# Designing a minibinder against a universal stress protein

The target is a universal stress protein from Companilactobacillus.

Target sequence: MLKNILVAIDGSQNSNRAFNQALKLAQTQKANLYLVRVVEDYYLNEDDGILQMENYSDNPEVIKARDDLNNKSLMTVFPIRDTFLRIGDPKKIIATYLVRGLKIDLLVVGRFGKDFINRKKIGSNANFFKQNAPCKVRIIE

Starting binder sequence: MKKKKIKLSDKDYDEGVKIIRELKVRIYEVSVRIKELRERAEKGENSEEIIEEIEELEPILAALLAILSYIFGNFEFVTDKN

A model of the two together, with the target as the first chain:
């Protein structure tokens, strides 16, 4: 029984398709839908990223991420249960902290990330989640 | 009816989005609960408790929808960063 769905978004068209599919699944299954956007910074400590938000308020990537989460929250009729803007390593933040903390049953991610330059590199995050997340993973083409 | 533009700081805009999201969650939860109660009544559970809960929840749902409609019908919210 599907209860909690988390979708990882990054501003790409691929992640927008992942969001739209996760939204449809949450509606048909009557599941809670959560969004996360991680602004990547692999040099930060593993402190969930909450404290960094005020220190990064002028950062263009953080502004874009906040706007993306806000727009998706405002535009849908079906409710977004909660949104998470984080800074750090998406593998750890999503698979280690959010999936467990929210008791996620399904993680939805795009096959490719926001950068189209290296399709093999982008696929490594999706493969990592498929192999290591403690929940079902749906990869959206 | 002419919408008023309400200028908010970035912080207040983000808080407003959070409030709208939470309002939508509450609307959804109440809607689902009412649907569940009506389905139970259709299956023969016509207890007074079911009827009383539906009668309590329906005005709450209407009020929440009216609040959402009023906000979006009368205001346009903008930030410093546009």
């Amino acid at each position: 029984m599907l209860k909690n769905i988390l979708v990882a978004i990054d501003g790409s068209q691929n992640s927008n398709r992942a969001f739209n599919q996760a939204l449809k699944l949450a509606q048909t299954q009557k599941a809670n839908l959560y969004l996360v956007r991680v602004v990547e910074d692999y040099y930060l400590n593993e402190d969930d990223g909450i404290l960094q938000m005020e220190n990064y308020s002028d950062n263009p990537e953080v502004i874009k991420a906040r706007d993306d989460l806000n727009n998706k929250s405002l535009m849908t009729v079906f409710p977004i249960r909660d949104t998470f803007l984080r800074i750090g390593d998406p593998k750890k933040i999503i698979a280690t902290y959010l999936v467990r903390g929210l008791k996620i049953d399904l993680l939805v991610v795009g096959r490719f990330g926001k950068d189209f330059i290296n399709r093999k590199k982008i696929g490594s995050n999706a493969n990592f989640f498929k192999q290591n997340a403690p929940c079902k993973v749906r990869i959206i083409e | 009816m002419k919408k008023k533009k309400i200028k908010l700081s970035d912080k207040d805009y983000d808080e407003g989005v959070k409030i709208i999201r939470e309002l939508k969650v509450r609307i959804y939860e109440v809607s689902v609960r009412i649907k569940e109660l009506r389905e139970r009544a259709e299956k023969g559970e016509n207890s007074e408790e079911i009827i009383e809960e539906i009668e309590e929840l329906e005005p709450i749902l209407a009020a929440l929808l009216a609040i959402l409609s009023y906000i979006f019908g009368n205001f346009e919210f903008v930030t410093d960063k546009n």

All structures and outcomes here are computed predictions, not laboratory measurements.

## Step 1

Problem: Would Val25Asp + Phe72Val be a setback for the starting binder, our first baseline?

Solution: Yes, predicted binding worsens greatly. In the baseline, Val25 on the binder's first helix rests against target Pro79 and Arg81, while Phe72 on its second helix grazes target Leu74. The variant has no reliable bound arrangement. Burying a charge in place of valine may be costly even near an arginine, but either replacement could be responsible. Neither is kept.

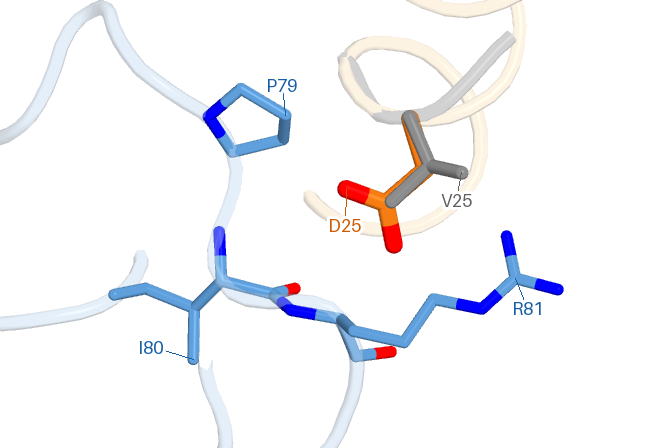
Val25Asp is overlaid on the baseline pose, with the old side chain gray, the new one orange, and target Pro79, Ile80 and Arg81 blue. In every panel, a dashed line is a polar contact in that particular model; the text follows the consensus of the predictions, so the two can differ.

## Step 2

Problem: Consider Arg21Lys + Glu29Pro. Does it raise, lower, or preserve binding?

Solution: It lowers predicted binding sharply, so the baseline stands. Both positions form salt bridges from the first helix: binder Arg21 to target Asp82, and binder Glu29 to target Arg81. The variant cannot be placed with confidence. Lysine keeps the charge but has less reach, and proline tends to break helices, so both are plausible causes.

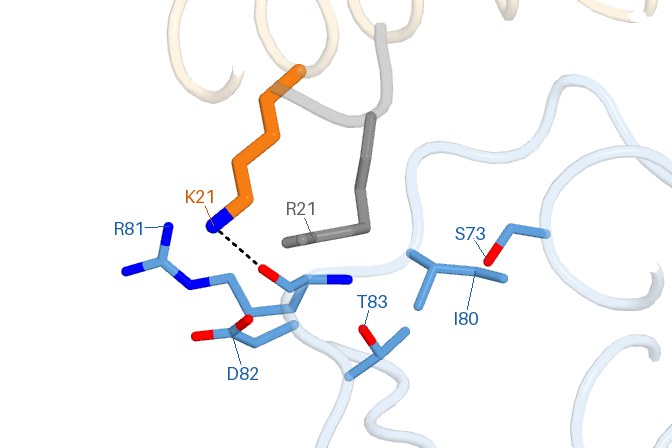
Arg21Lys is shown with target Ser73 and Ile80 through Thr83.

## Step 3

Problem: Where does Arg21Thr + Lys81His stand relative to the baseline?

Solution: Far behind in predicted binding, and it is dropped. Binder Arg21 lies against target Ile80 as well as Asp82, and Lys81, in the binder's tail loop, touches target Ile63. No convincing complex emerges after the change. Threonine is short and neutral, which suggests a lost salt bridge, though its effect is not isolated.

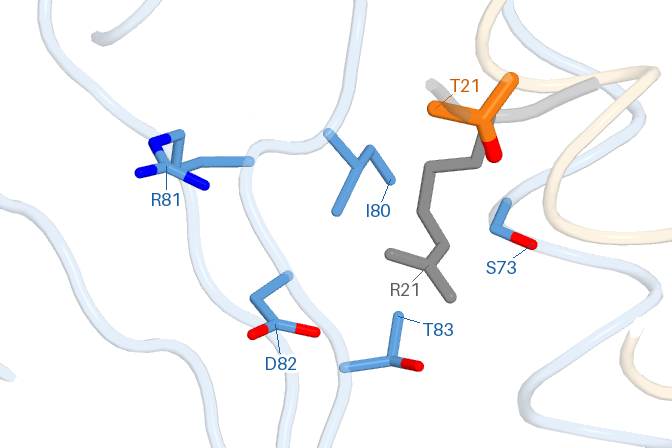
Arg21Thr appears beside target Ile80, Asp82 and their neighbors.

## Step 4

Problem: Can you say whether Arg21Gln + Lys81Tyr raises, lowers, or preserves binding?

Solution: It lowers modelled binding severely, and the baseline stays. The same contacts with target Ile80, Asp82 and Ile63 are at stake, and the binder's placement again becomes uncertain. Glutamine can donate hydrogen bonds but lacks arginine's charge. A need for binder Arg21 looks likely, although each test so far includes a second replacement.

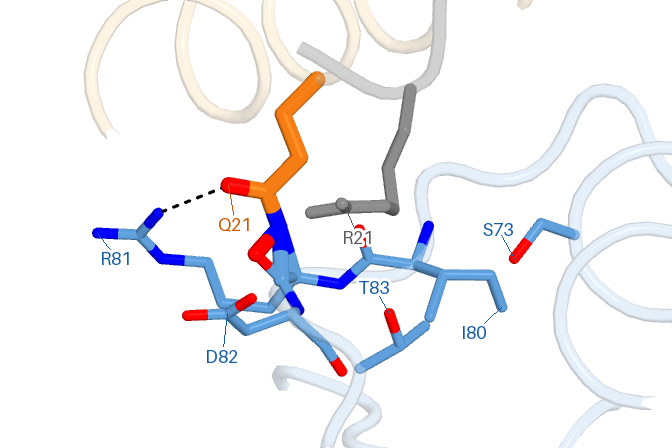
Arg21Gln is drawn with target Ser73 and Ile80 through Thr83.

## Step 5

Problem: Would Asn82Leu disrupt binding?

Solution: Yes, predicted binding is badly disrupted, and the variant is set aside. Asn82, the binder's last residue, has no consistent partner on the target, yet exchanging its polar amide for a hydrophobic side chain leaves no dependable complex. The contacts do not explain this result.

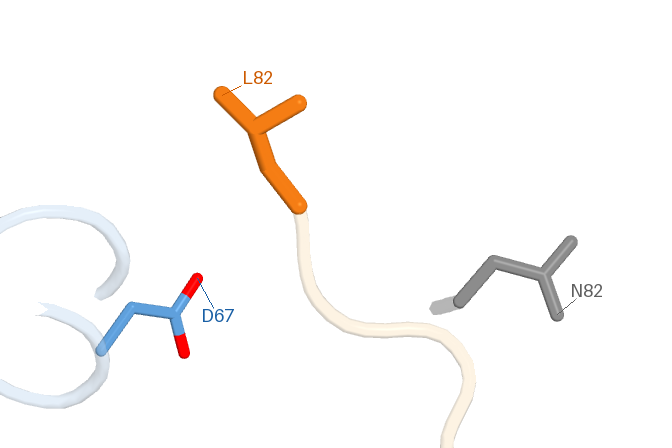
Asn82Leu is overlaid on the baseline pose, with target Asp67 drawn.

## Step 6

Problem: Does Val25Arg + Lys35Arg cost us anything in binding?

Solution: Yes, the predicted loss is large, so neither is kept. Binder Val25 sits against target Pro79 and Arg81, and binder Lys35 lies near the similarly charged target Lys30. The variant finds no clear position. Arginine at 25 may crowd and repel target Arg81, while arginine at 35 would leave the existing repulsion unresolved.

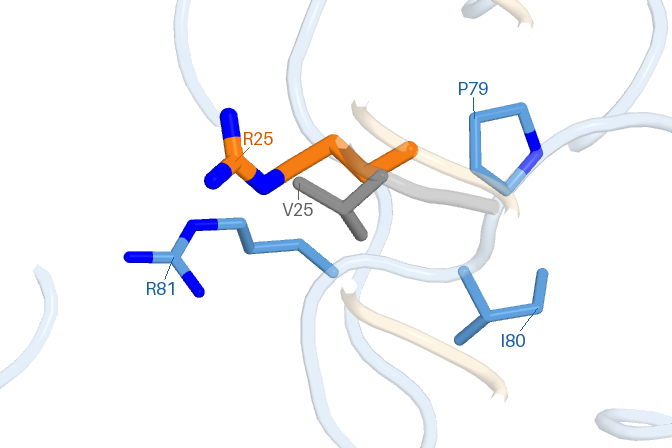
Val25Arg is shown with target Pro79, Ile80 and Arg81.

## Step 7

Problem: Would Asp80His + Asn82Leu be a move backward?

Solution: No, predicted binding improves, and this becomes the baseline. In the binder's tail, Asp80 has no regular partner, whereas His80 leans on target Ile63 and hydrogen-bonds to target Asp67. Binder Leu82 makes no lasting contact. Elsewhere, binder Tyr13 now meets target Asn70, and binder Glu29 loses its bridge to target Arg81.

This variant differs from that of step 5 only at position 80, so histidine makes the difference when Leu82 is present. It probably suits the acidic target Asp67 better than another negative charge does.

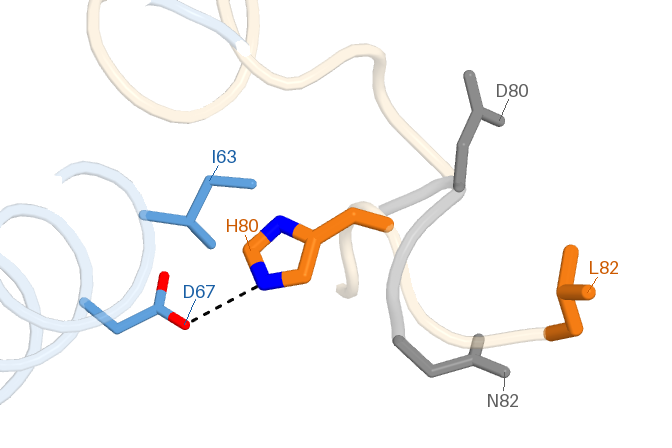
Asp80His + Asn82Leu is shown with target Ile63 and Asp67.

## Step 8

Problem: Consider Tyr28Leu. Does binding rise, fall, or hold?

Solution: Predicted binding falls steeply, so tyrosine stays. Tyr28, on the binder's first helix, lies against target Phe78 and Pro79, and with leucine the complex is no longer well defined. Aromatic rings pair well with both phenylalanine and proline, so this patch seems to need a broad, flat surface that leucine cannot supply.

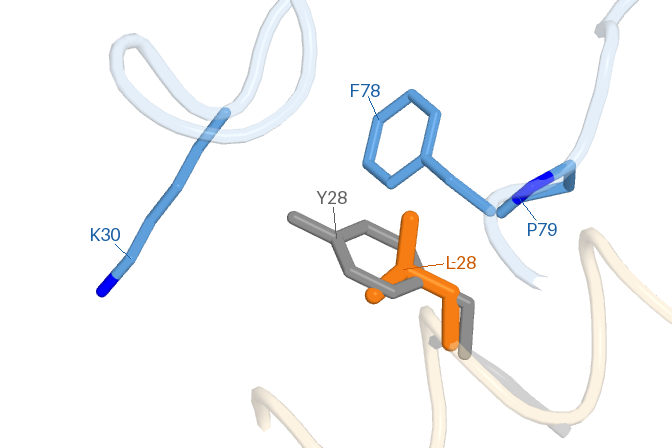
Tyr28Leu is overlaid on the baseline pose near target Lys30, Phe78 and Pro79.

## Step 9

Problem: How does Asp14Gln compare with the baseline in binding?

Solution: It is predicted to fall far behind and is discarded. Asp14, on the binder's first helix, forms a salt bridge with target Arg66 and a hydrogen bond with target Asn70. The variant has no trustworthy placement. Glutamine is neutral and longer, so it would give up the charge pairing and might misalign the hydrogen bond.

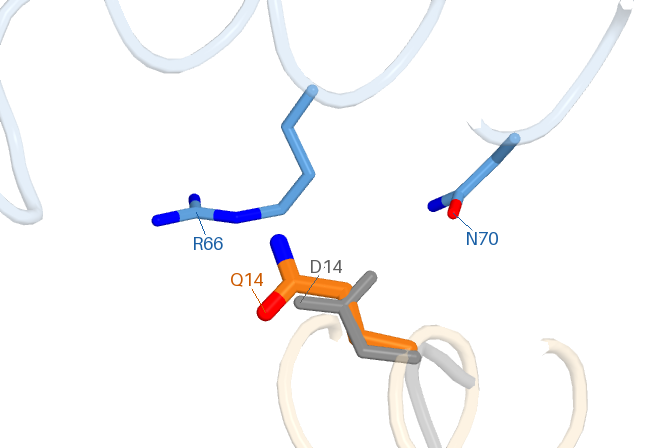
Asp14Gln is overlaid on the baseline pose beside target Arg66 and Asn70.

## Step 10

Problem: Does Arg21Met + Tyr28Met raise, lower, or preserve binding?

Solution: It lowers computed binding greatly, and the baseline is unchanged. There, binder Arg21 touches target Ser73, Ile80 and Thr83 while bridging to Asp82, and binder Tyr28 covers target Phe78 and Pro79. Methionine offers neither a charge nor a ring, and either loss could explain why no clear complex results.

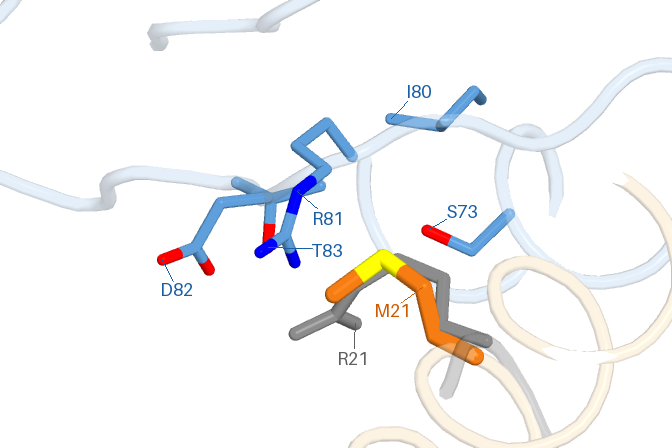
Arg21Met is overlaid on the baseline pose with target Ser73 and Ile80 through Thr83.

## Step 11

Problem: Would Tyr13Arg + Val17Ile disrupt binding?

Solution: Yes, predicted binding suffers heavily, and both are rejected. On the binder's first helix, Arg13 gives up tyrosine's contact with target Asn70, while Ile17 keeps valine's contacts with target Asn70 and Leu74. Binder Asp14 also stops nestling against target Arg66. The new charge or added bulk may shift the helix, but these modest contact changes do not fully explain so large a drop.

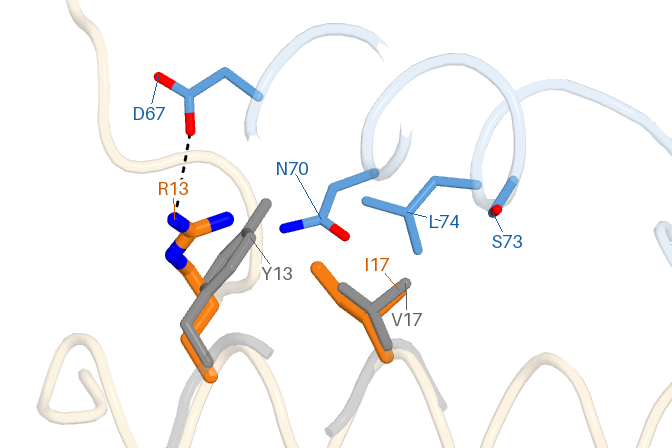
Tyr13Arg + Val17Ile is shown with target Asp67, Asn70, Ser73 and Leu74.

## Step 12

Problem: Does Lys24Phe + Phe72Tyr cost any binding?

Solution: Yes, a great deal in the prediction, so the baseline remains. Lys24, on the binder's first helix, hydrogen-bonds to the backbone of target Ser73, Leu74 and Thr76 and touches target Pro79. A phenylalanine side chain cannot make those bonds, a likely reason the variant lacks a settled position. The added hydroxyl at binder position 72, which skims target Leu74 in the baseline, may also contribute.

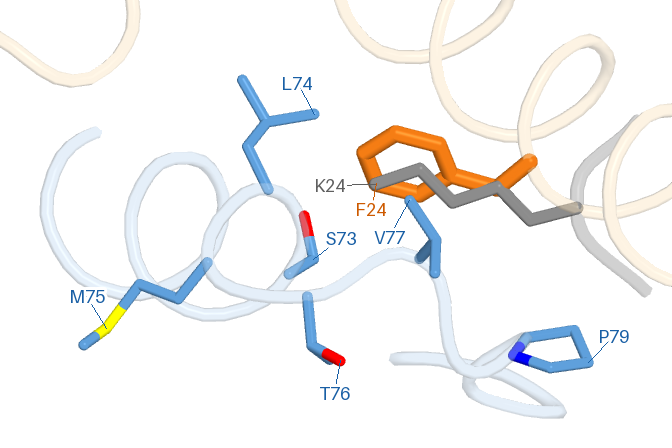
Lys24Phe is shown with target Ser73 through Val77 and Pro79.

## Step 13

Problem: Would Val25Ile + His80Asp set this binder back?

Solution: Yes, predicted binding is much worse, and neither is adopted. The baseline uses Val25 to meet target Pro79 and Arg81, and His80 to reach target Ile63 and Asp67. The variant's placement is unreliable. It recreates the tail from step 5, which could account for the loss, so the effect of isoleucine's extra bulk remains unknown.

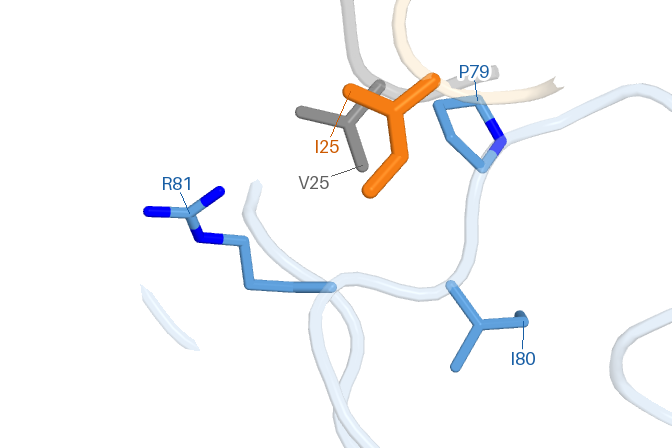
Val25Ile appears with target Pro79, Ile80 and Arg81.

## Step 14

Problem: Consider Ile20Tyr + Arg21Met. Does it strengthen, weaken, or preserve binding?

Solution: It weakens predicted binding drastically and is not carried forward. Binder Ile20 makes a hydrophobic contact with target Leu74, next to binder Arg21 and its bridge to target Asp82. No credible bound arrangement remains. Tyrosine may be too bulky here, but losing the arginine could be enough on its own.

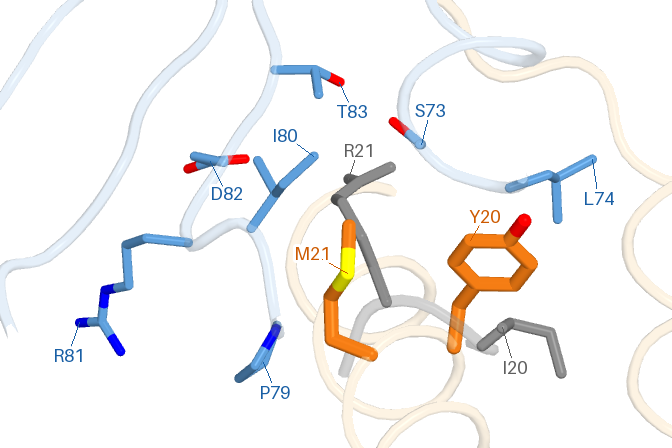
Ile20Tyr + Arg21Met is drawn with target Ser73, Leu74 and Pro79 through Thr83.

## Step 15

Problem: Where does Arg21Ala + Lys24Ile stand against the baseline?

Solution: Far behind in modelled binding, so both original residues stay. Binder Arg21 bridges to target Asp82, and binder Lys24 bonds to the target backbone around Leu74. Nonpolar side chains can do neither job, which plausibly explains the poorly defined complex, though the two effects cannot be separated.

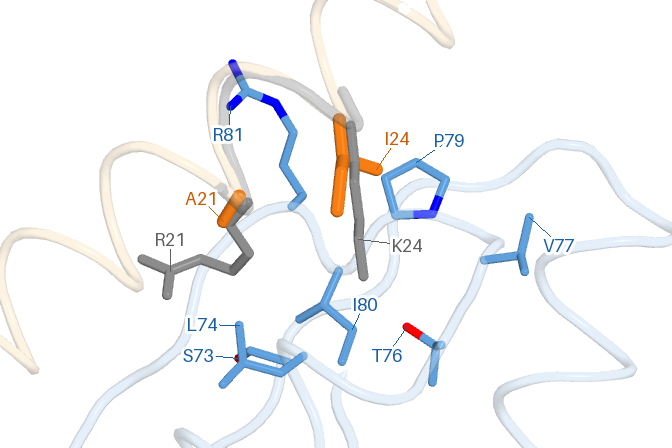
Arg21Ala + Lys24Ile is overlaid on the baseline pose near target Ser73, Leu74, Thr76 and Ile80.

## Step 16

Problem: Can you tell whether Glu29Asp raises, lowers, or preserves binding?

Solution: It raises predicted binding and joins the baseline. Glu29, on the binder's first helix, lacks a stable partner after step 7, and Asp29 restores the salt bridge to target Arg81. The charge is the same, so geometry is the likely reason: a shorter, less flexible side chain may hold its carboxylate in a better position.

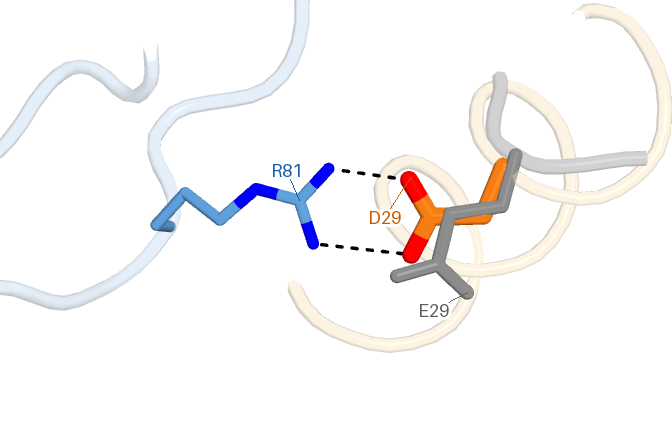
Glu29Asp is shown with target Arg81.

## Step 17

Problem: Would Asp14Ser + Val25Thr disrupt binding?

Solution: Yes, the predicted disruption is severe, and the baseline holds. Serine cannot reproduce the salt bridge from binder Asp14 to target Arg66. Threonine resembles binder Val25 in shape but brings a hydroxyl to the contact with target Pro79 and Arg81. Either change might be why the binder can no longer be placed reliably.

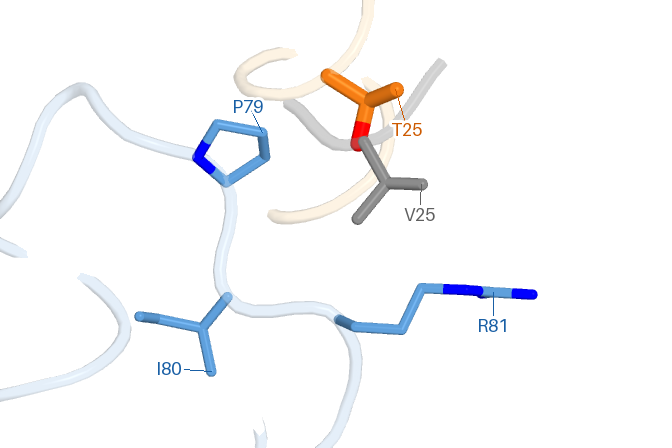
Val25Thr is drawn beside target Pro79, Ile80 and Arg81.

## Step 18

Problem: Does Asp10Lys + Lys81His cost us anything in binding?

Solution: No, it gains predicted binding, and both are kept. On the binder's first helix, Asp10 has no persistent partner, whereas Lys10 forms a salt bridge with target Asp67. Binder position 81 makes no lasting contact before or after.

Elsewhere, binder Arg21 picks up contact with target Ser73 and a hydrogen bond to the backbone of target Ile80. Binder Asp14 loses its bridge to target Arg66 and sits near the similarly charged target Asp67, while binder Tyr13 and His80 part from target Asn70 and Ile63, respectively. The new salt bridge is a plausible source of the gain, but neither replacement is tested alone.

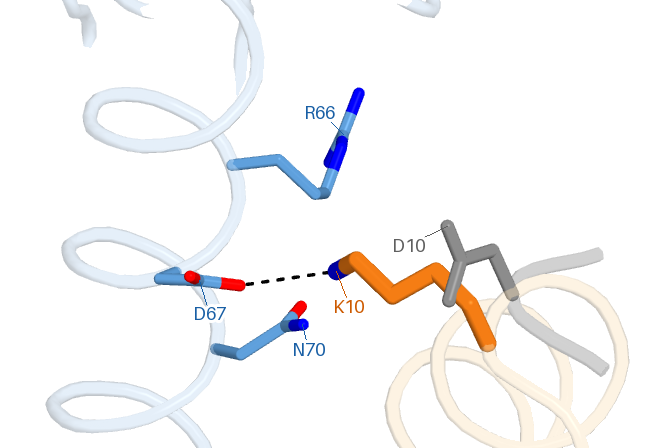
Asp10Lys is shown with target Arg66, Asp67 and Asn70.

## What this target wants from a binder

The best design carries Asp10Lys + Glu29Asp + Asp80His + Lys81His + Asn82Leu. It is predicted to bind far better than the start, with a confidently modelled interface.

Final sequence: MKKKKIKLSKKDYDEGVKIIRELKVRIYDVSVRIKELRERAEKGENSEEIIEEIEELEPILAALLAILSYIFGNFEFVTHHL

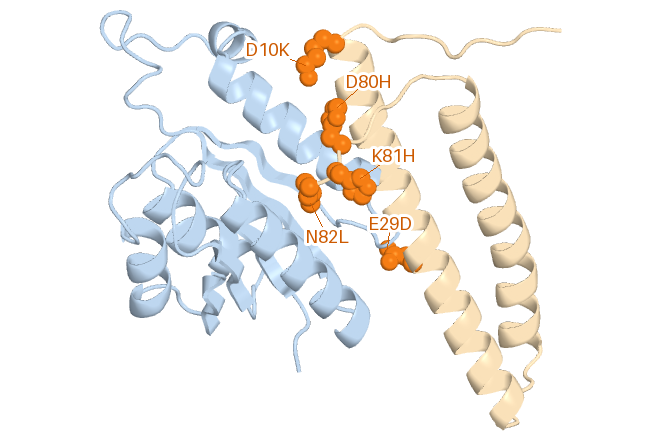
The final complex has the target in pale blue and the binder in pale orange, with side chains that differ from the start as orange spheres.

The predictions favor an interface carried mainly by the binder's first helix. Its polar side chains match specific partners: a positive Lys10 for target Asp67, a long, positive Arg21 for target Asp82, a hydrogen-bond donor in Lys24 for the target backbone at Ser73, Leu74 and Thr76, and a short, acidic Asp29 for target Arg81. Aspartate is also favored at binder position 14, where it keeps a hydrogen bond to target Asn70 even after losing its salt bridge.

Between these, the favored designs keep aliphatic Val17 and Ile20 against target Leu74, a small, nonpolar Val25 against target Pro79 and Arg81, and aromatic Tyr28 against target Phe78 and Pro79. In the final model, binder Phe72, Phe77 and Thr79 also gather around target Leu74. Binder His80 now meets target Asn71, and binder Leu82 lies against target Asn16, Phe19, Lys72 and Met75. These tail contacts vary between models and deserve more caution.

The predictions argue most directly against trading the binder's Tyr28 for leucine or Asp14 for glutamine, and against combining its Leu82 with Asp80. They also discourage replacing binder Arg21, Lys24 or Val25, or putting proline in the first helix, although that evidence comes only from paired replacements.